The site on the phage gp6-like head-tail connector protein from Selenomonadales poses a problem of mixed chemistry. Its largely helical surface sets aliphatic side chains among histidines, aspartates and a lysine, so a minibinder must cover nonpolar patches without leaving polar groups stripped of water and unpaired.

Target sequence: MATALTLDDVKLYIRVDSNDEDALIQDLMEGAIGYLQRMTGKVYDPTDGVWKMAVKYLCAHWYENRDDTVVGRDAKVDHTIDALINHISLCADYADLPAGDPDNPPVPPVSP

Starting binder sequence: SRIIEEARRRAEGASKREQAKVLAELMDDIFKGKIPEADKKKLYSNISNETLLKLITFPDETFDAFEKGEPEKVSEEALDLGAEVLNDIFEILQ

This is the structural model for those sequences.
């Protein structure tokens, strides 16, 4: 059964075991969704395995490098993000963002 | 493209360890923009979710073992995975 990505799923992926940073991690999830929608032009699907991995991966990367590190300096990270974005952007199974402001698409609320 | 054709030639009849190396080098070439944009688009538009997820986990295991000077510690399962992914990529780009 496909389930929607939750805050707890992301916490498990990045190995955070307390609630002290829930607001931060929720902000990272919303930022990742918005960024990925902008980069791909596609509607976020919280139940899709590739979308879930893209959001978790980006959240983990930003969480580990939140102190001033430039995103994408690790070659492996760059390859992974590039592959995820290109697949979501180009695969016909993903719905295009609706007509509107393509630079600022709506970000769905994150479920706890 | 010549990069894809050379990668296919290197992989043909090669050991799984050589195929894993071909995969890693091909993905680096694709990332660096060394193949035609049409081939990159064909790859990512046609790759299955399953193969994509296998692809993004593969370089970690292989790179870690090679960087540690322990290429013999790459499991047979990881080598089988890499060969499968490489074959899927070649089928898509054929």
């Amino acid at each position: 059964m496909a389930t929607a990505l939750t805050l707890d799923d992301v916490k498990l992926y990045i190995r955070v075991d307390s609630n002290d940073e829930d607001a931060l991690i929720q902000d990272l999830m919303e930022g990742a969704i918005g960024y990925l929608q902008r980069m791909t032009g596609k509607v976020y699907d919280p139940t899709d395995g590739v979308w879930k991995m893209a959001v978790k991966y980006l959240c983990a990367h930003w969480y580990e490098n939140r102190d001033d590190t430039v995103v994408g300096r690790d070659a492996k990270v760059d390859h992974t993000i590039d592959a995820l974005i290109n697949h979501i952007s180009l695969c016909a199974d993903y719905a295009d963002l609706p007509a509107g402001d393509p630079d600022n698409p709506p970000v769905p609320p994150v479920s706890p | 493209s010549r990069i894809i054709e050379e990668a296919r030639r290197r992989a043909e009849g090669a050991s799984k360890r050589e195929q894993a190396k071909v995969l890693a080098e091909l993905m680096d070439d694709i990332f660096k923009g060394k193949i035609p944009e049409a081939d990159k688009k064909k790859l990512y538009s046609n790759i299955s979710n399953e193969t994509l997820l296998k692809l993004i986990t593969f370089p970690d295991e292989t790179f870690d073992a090679f960087e540690k000077g322990e290429p013999e510690k790459v499991s047979e399962e990881a080598l089988d995975l890499g060969a499968e992914v490489l074959n899927d990529i070649f089928e898509i780009l054929q």

All structures and binding effects here are computed rather than measured, and may be mistaken. Each step makes replacements in the template, meaning the best binder so far.

## Step 1: F31→V

Binder F31, in helix 2, lies against target D78, H79 and D82. Computationally, the binder carrying F31→V binds comparably to the template, which is retained. Valine keeps H79 and D82 but loses D78, suggesting that this contact is dispensable.

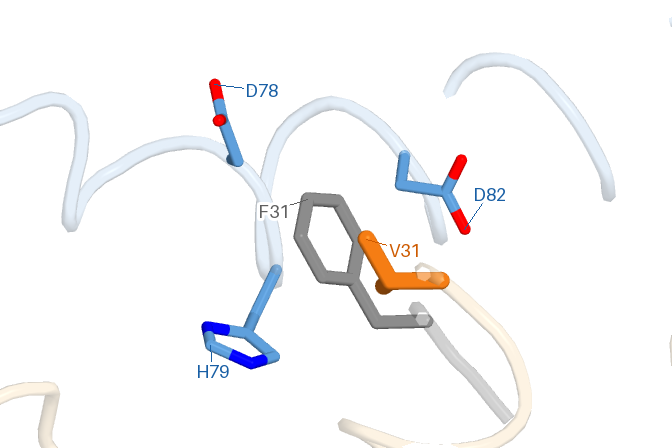
F31→V beside target D78, H79 and D82, with the old side chain gray, the new one orange and target residues blue. In every panel, a dashed line is a polar contact in that particular model; only those that persist from model to model count as bonds in the text.

## Step 2: L52→N

Binder L52, in helix 4, sits among target V50, A83, L84 and H87. The predicted effect of L52→N on binding is strongly unfavorable, and the template stands. No reliable binding arrangement emerges, plausibly because an amide is costly to bury in this largely nonpolar patch.

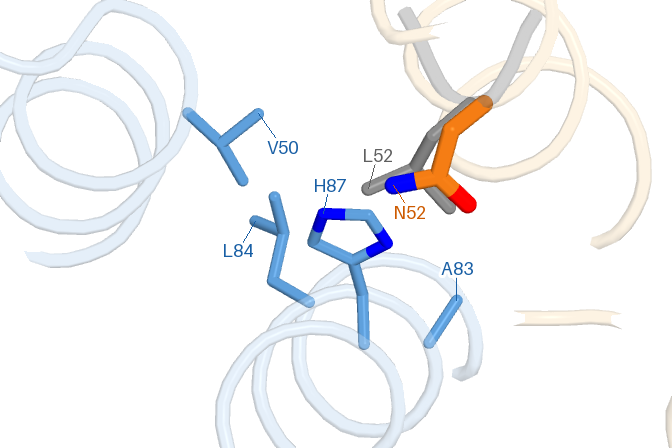
L52→N with target V50, A83, L84 and H87.

## Step 3: F31→L + K40→R

Binder F31 touches target D78, H79 and D82, while K40 in binder helix 3 forms a salt bridge with D82. With F31→L + K40→R, the modelled association seems to deteriorate sharply, and the pair is dropped. Leucine loses D78, and arginine trades the salt bridge for a hydrogen bond to target N86. Since valine loses D78 harmlessly, suspicion falls on the salt bridge, although neither replacement is tested alone.

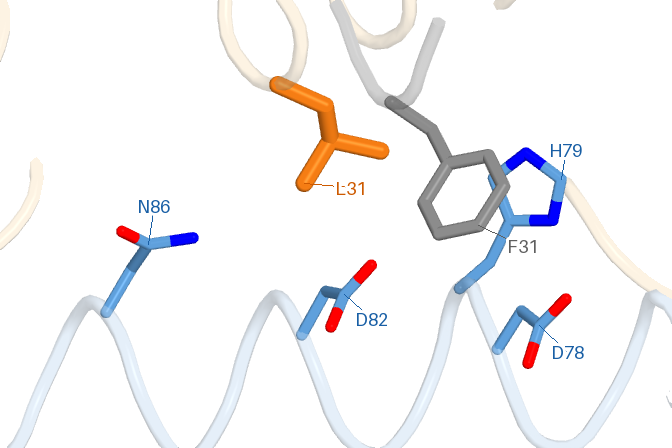
F31→L with target D78, H79, D82 and N86.

## Step 4: F31→Y

The binder is altered by F31→Y, adding a hydroxyl to the ring that meets target D78, H79 and D82. Its predicted grip tightens, and this variant becomes the template. Tyrosine touches the same residues, so the contacts do not explain the gain, though a more polar ring may suit these neighbors.

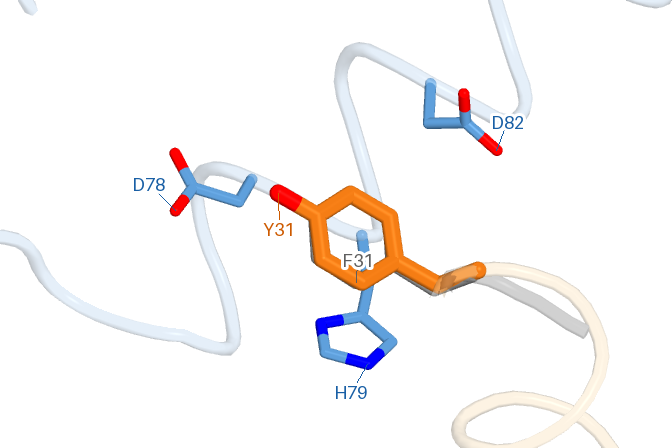
F31→Y with target D78, H79 and D82.

## Step 5: L52→Y + P59→K

In binder helix 4, L52 now contacts target V50, A83 and H87, and P59 grazes target K76. For the L52→Y + P59→K variant, predicted affinity declines steeply, leaving the template unchanged. The complex cannot be modelled with confidence. Tyrosine may crowd the patch, lysine may repel K76, or both.

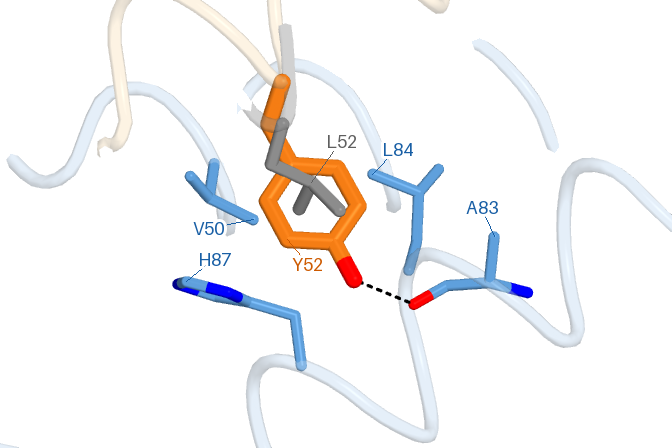
L52→Y with target V50, A83, L84 and H87.

## Step 6: S45→Q + L52→M

Binder S45, in helix 3, rests on target L90, and binder L52 on target V50, A83 and H87. Computationally, the binder carrying S45→Q + L52→M binds about as well as the template and is not adopted. Glutamine keeps L90, while methionine keeps leucine's partners and adds target L84. Both apparently preserve the existing packing.

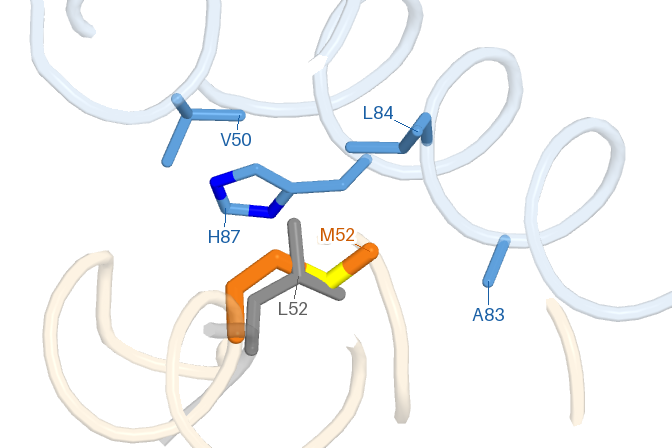
L52→M with target V50, A83, L84 and H87.

## Step 7: L52→I

This replacement shifts the branch point of the side chain facing target V50, A83 and H87. The computed effect of L52→I on binding is essentially null, so leucine stays. Isoleucine keeps those partners, suggesting some tolerance of aliphatic shape. A salt bridge appears between binder D64 and target K76, without evident net benefit.

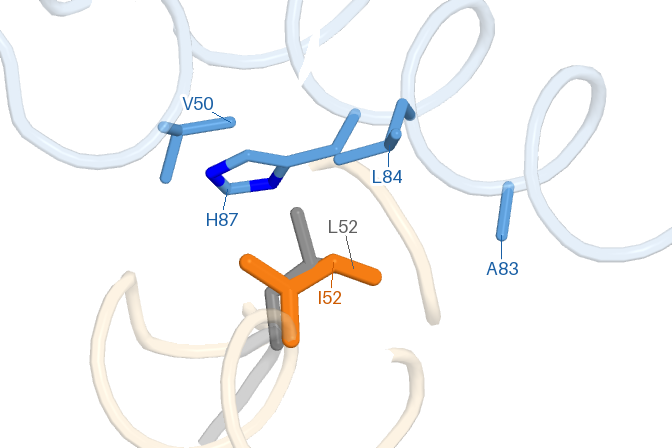
L52→I with target V50, A83, L84 and H87.

## Step 8: I47→S

Binder I47, in the loop between helices 3 and 4, leans on target H87. With I47→S, the predicted association seems to deteriorate greatly, and isoleucine is kept. The variant has no dependable placement on the target. Serine probably lacks the nonpolar bulk to cover H87 or brace the loop.

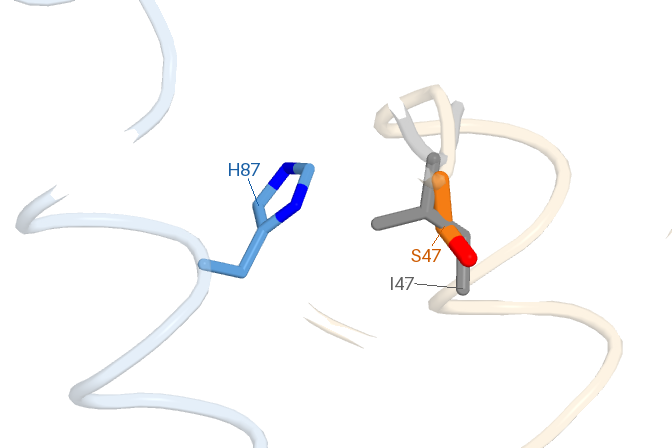
I47→S with target H87.

## Step 9: P59→D

The binder is altered by P59→D, where proline only brushes target K76. Its modelled grip is thereby tightened, and D59 enters the template. Aspartate makes only marginal contact with target K76 and T80, which explains little. Attraction to the lysine, or removal of a proline from the helix, could contribute.

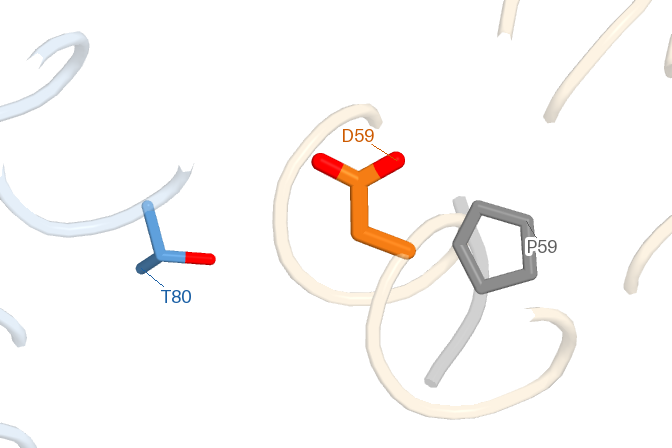
P59→D with target T80.

## Step 10: L52→M + I56→A

In the current template, L52 meets target V50, A83, L84 and H87, and I56, a helical turn away, meets target T80 and L84. For the L52→M + I56→A variant, computed affinity improves, and both replacements are carried forward.

Methionine loses V50, while alanine touches target M53 and L84. The backbone of binder F58 gains a hydrogen bond to target T80 and binder D59 reaches target Y57, while some packing by helices 2 and 3 is lost. The smaller residue may let helix 4 settle differently, but its contribution is not isolated.

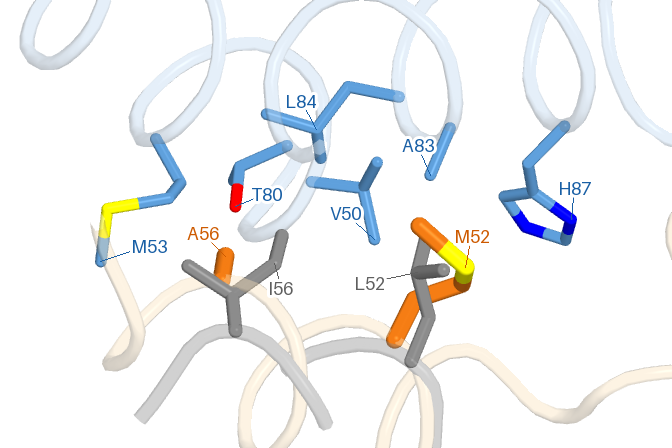
L52→M + I56→A with target V50, M53, T80, A83, L84 and H87.

## Step 11: F58→Y + F63→T

In binder helix 4, F58 makes a backbone hydrogen bond to target T80, and F63 covers target H79. Computationally, the binder carrying F58→Y + F63→T binds less favorably than the template and is set aside. Tyrosine has no persistent target contact, and threonine merely skims target K76. Loss of either the hydrogen bond or the aromatic cover could be responsible.

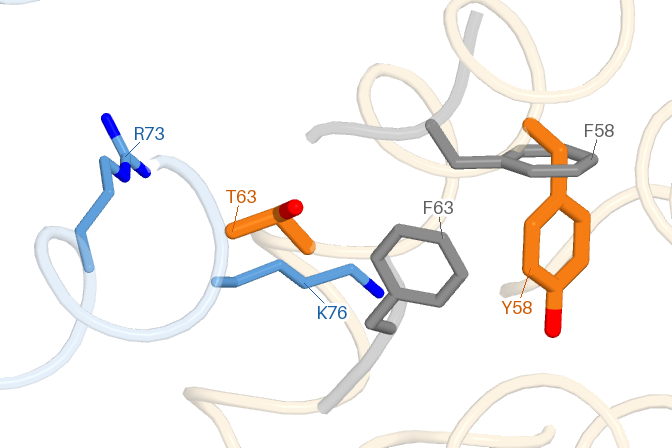
F58→Y + F63→T with target R73 and K76, the old binder superimposed on the new pose.

## Step 12: Y44→F + N49→M

Binder Y44, in helix 3, contacts target A83, N86, H87 and L90, with a backbone hydrogen bond to H87. Binder N49, in helix 4, touches target V50 and hydrogen-bonds to target D48, H87 and Y94. The predicted effect of Y44→F + N49→M is strongly unfavorable, and neither is kept. No trustworthy complex results. Removing the hydroxyl and amide probably dismantles a polar network, though their separate roles are unresolved.

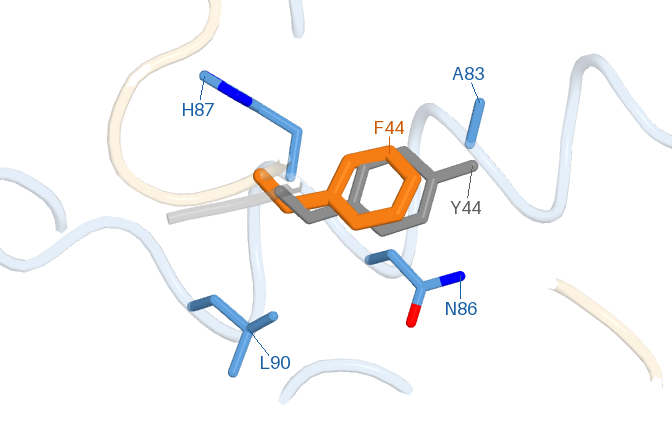
Y44→F with target A83, N86, H87 and L90.

## Step 13: M52→V + D59→L

Binder M52 lies against target A83, L84 and H87, and binder D59 against target Y57. With M52→V + D59→L, the computed association seems to improve, giving a new template. Valine contacts target V50 and H87, and leucine covers target H79 and T80. Binder Y31 and S45 regain target D78 and L90, respectively, although the backbone hydrogen bond of binder F58 disappears. The pair may fit better through nonpolar packing, and a negative charge at position 59 appears unnecessary.

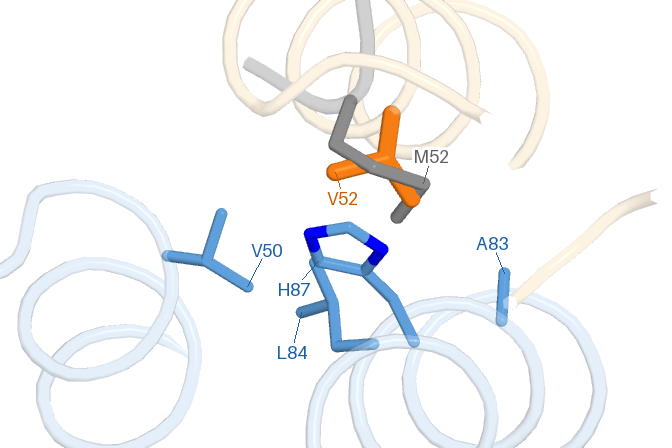
M52→V with target V50, A83, L84 and H87.

## Step 14: L53→A + L59→E

The binder is altered by L53→A + L59→E in helix 4, where L53 spans target G49, V50 and M53, and L59 covers target H79 and T80. Its predicted grip loosens, so both leucines remain. Alanine scarcely reaches M53, and glutamate keeps only H79. Reduced nonpolar contact at either position could account for the decline.

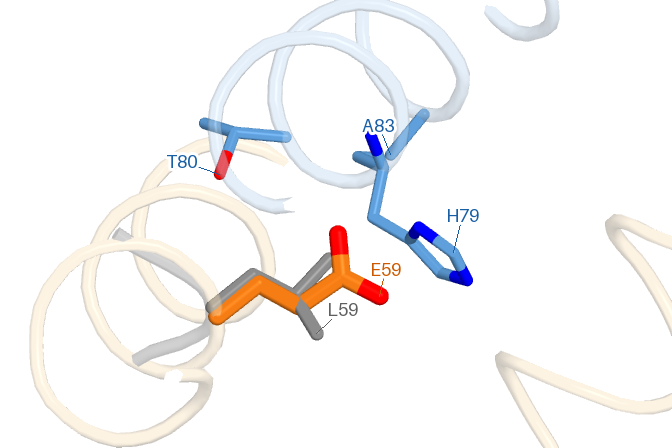
L59→E with target H79, T80 and A83.

## Step 15: S45→E

Binder S45 touches target L90. For the S45→E variant, predicted affinity holds steady, and the template keeps serine. Glutamate maintains the contact, as glutamine does, which suggests a permissive position.

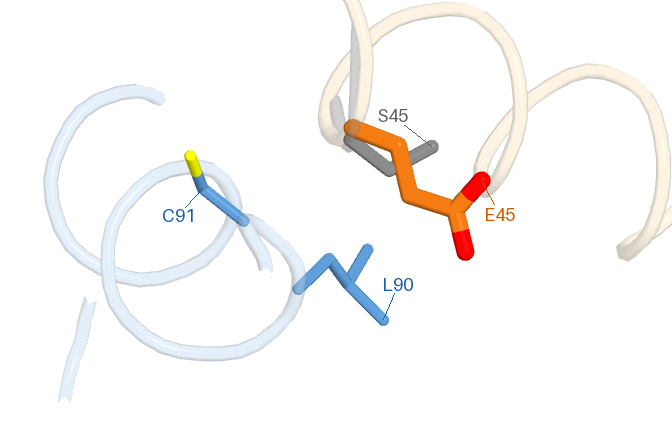
S45→E with target L90 and C91.

## Step 16: S48→A + L53→F

Binder loop residue S48 grazes target H87, while binder L53 contacts target G49, V50 and M53. Computationally, the binder carrying S48→A + L53→F binds unfavorably compared with the template and is discarded. Alanine makes no stable contact, and phenylalanine retains only M53. The rigid ring may fit less well than leucine, though loss of the serine hydroxyl could also matter.

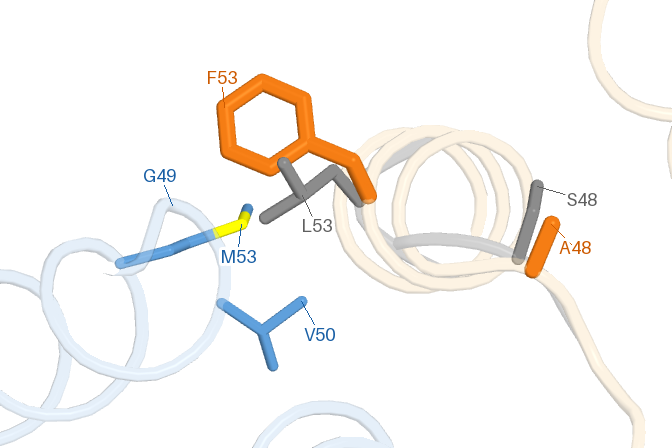
S48→A + L53→F with target G49, V50 and M53.

## The resulting design and the target's preferences

The best design is the template from step 13, which differs from the start by F31→Y + L52→V + I56→A + P59→L. It is predicted to bind far better than the starting binder, with a confidently modelled interface.

Final binder sequence: SRIIEEARRRAEGASKREQAKVLAELMDDIYKGKIPEADKKKLYSNISNETVLKLATFLDETFDAFEKGEPEKVSEEALDLGAEVLNDIFEILQ

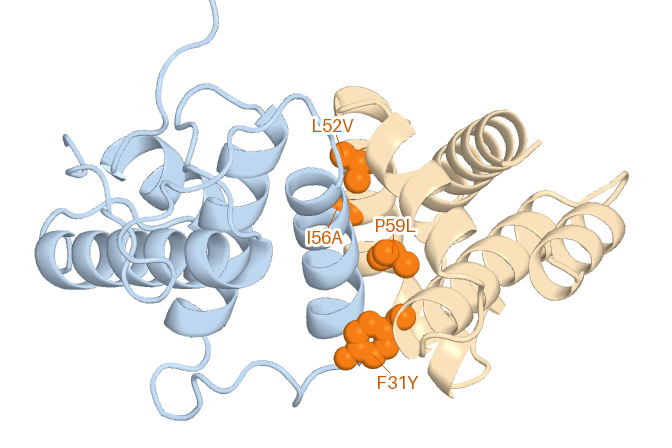
The whole final complex, with the target pale blue, the binder pale orange and side chains that differ from the start as orange spheres.

The predictions favor a binder that surrounds target H87 with both packing and hydrogen bonds, supplied by a nonpolar I47 and by Y44 and N49, which are tested only together. Beside target V50, they favor a moderately sized nonpolar residue at binder position 52: leucine, isoleucine, methionine and valine all occur in designs that hold or improve. Tyrosine is preferred at binder position 31, against target D78, H79 and D82. Paired replacements give less direct support for leucine at binder positions 53 and 59, alanine at 56, and phenylalanine at 58 and 63. Position 45 accepts several polar side chains.

The clearest changes to avoid are the polar replacements I47→S and L52→N. The predictions also disfavor the combinations that put an aromatic ring at binder position 52 or 53, shorten L53 or F63, strip the polar groups from Y44 and N49, or pair F31→L with K40→R.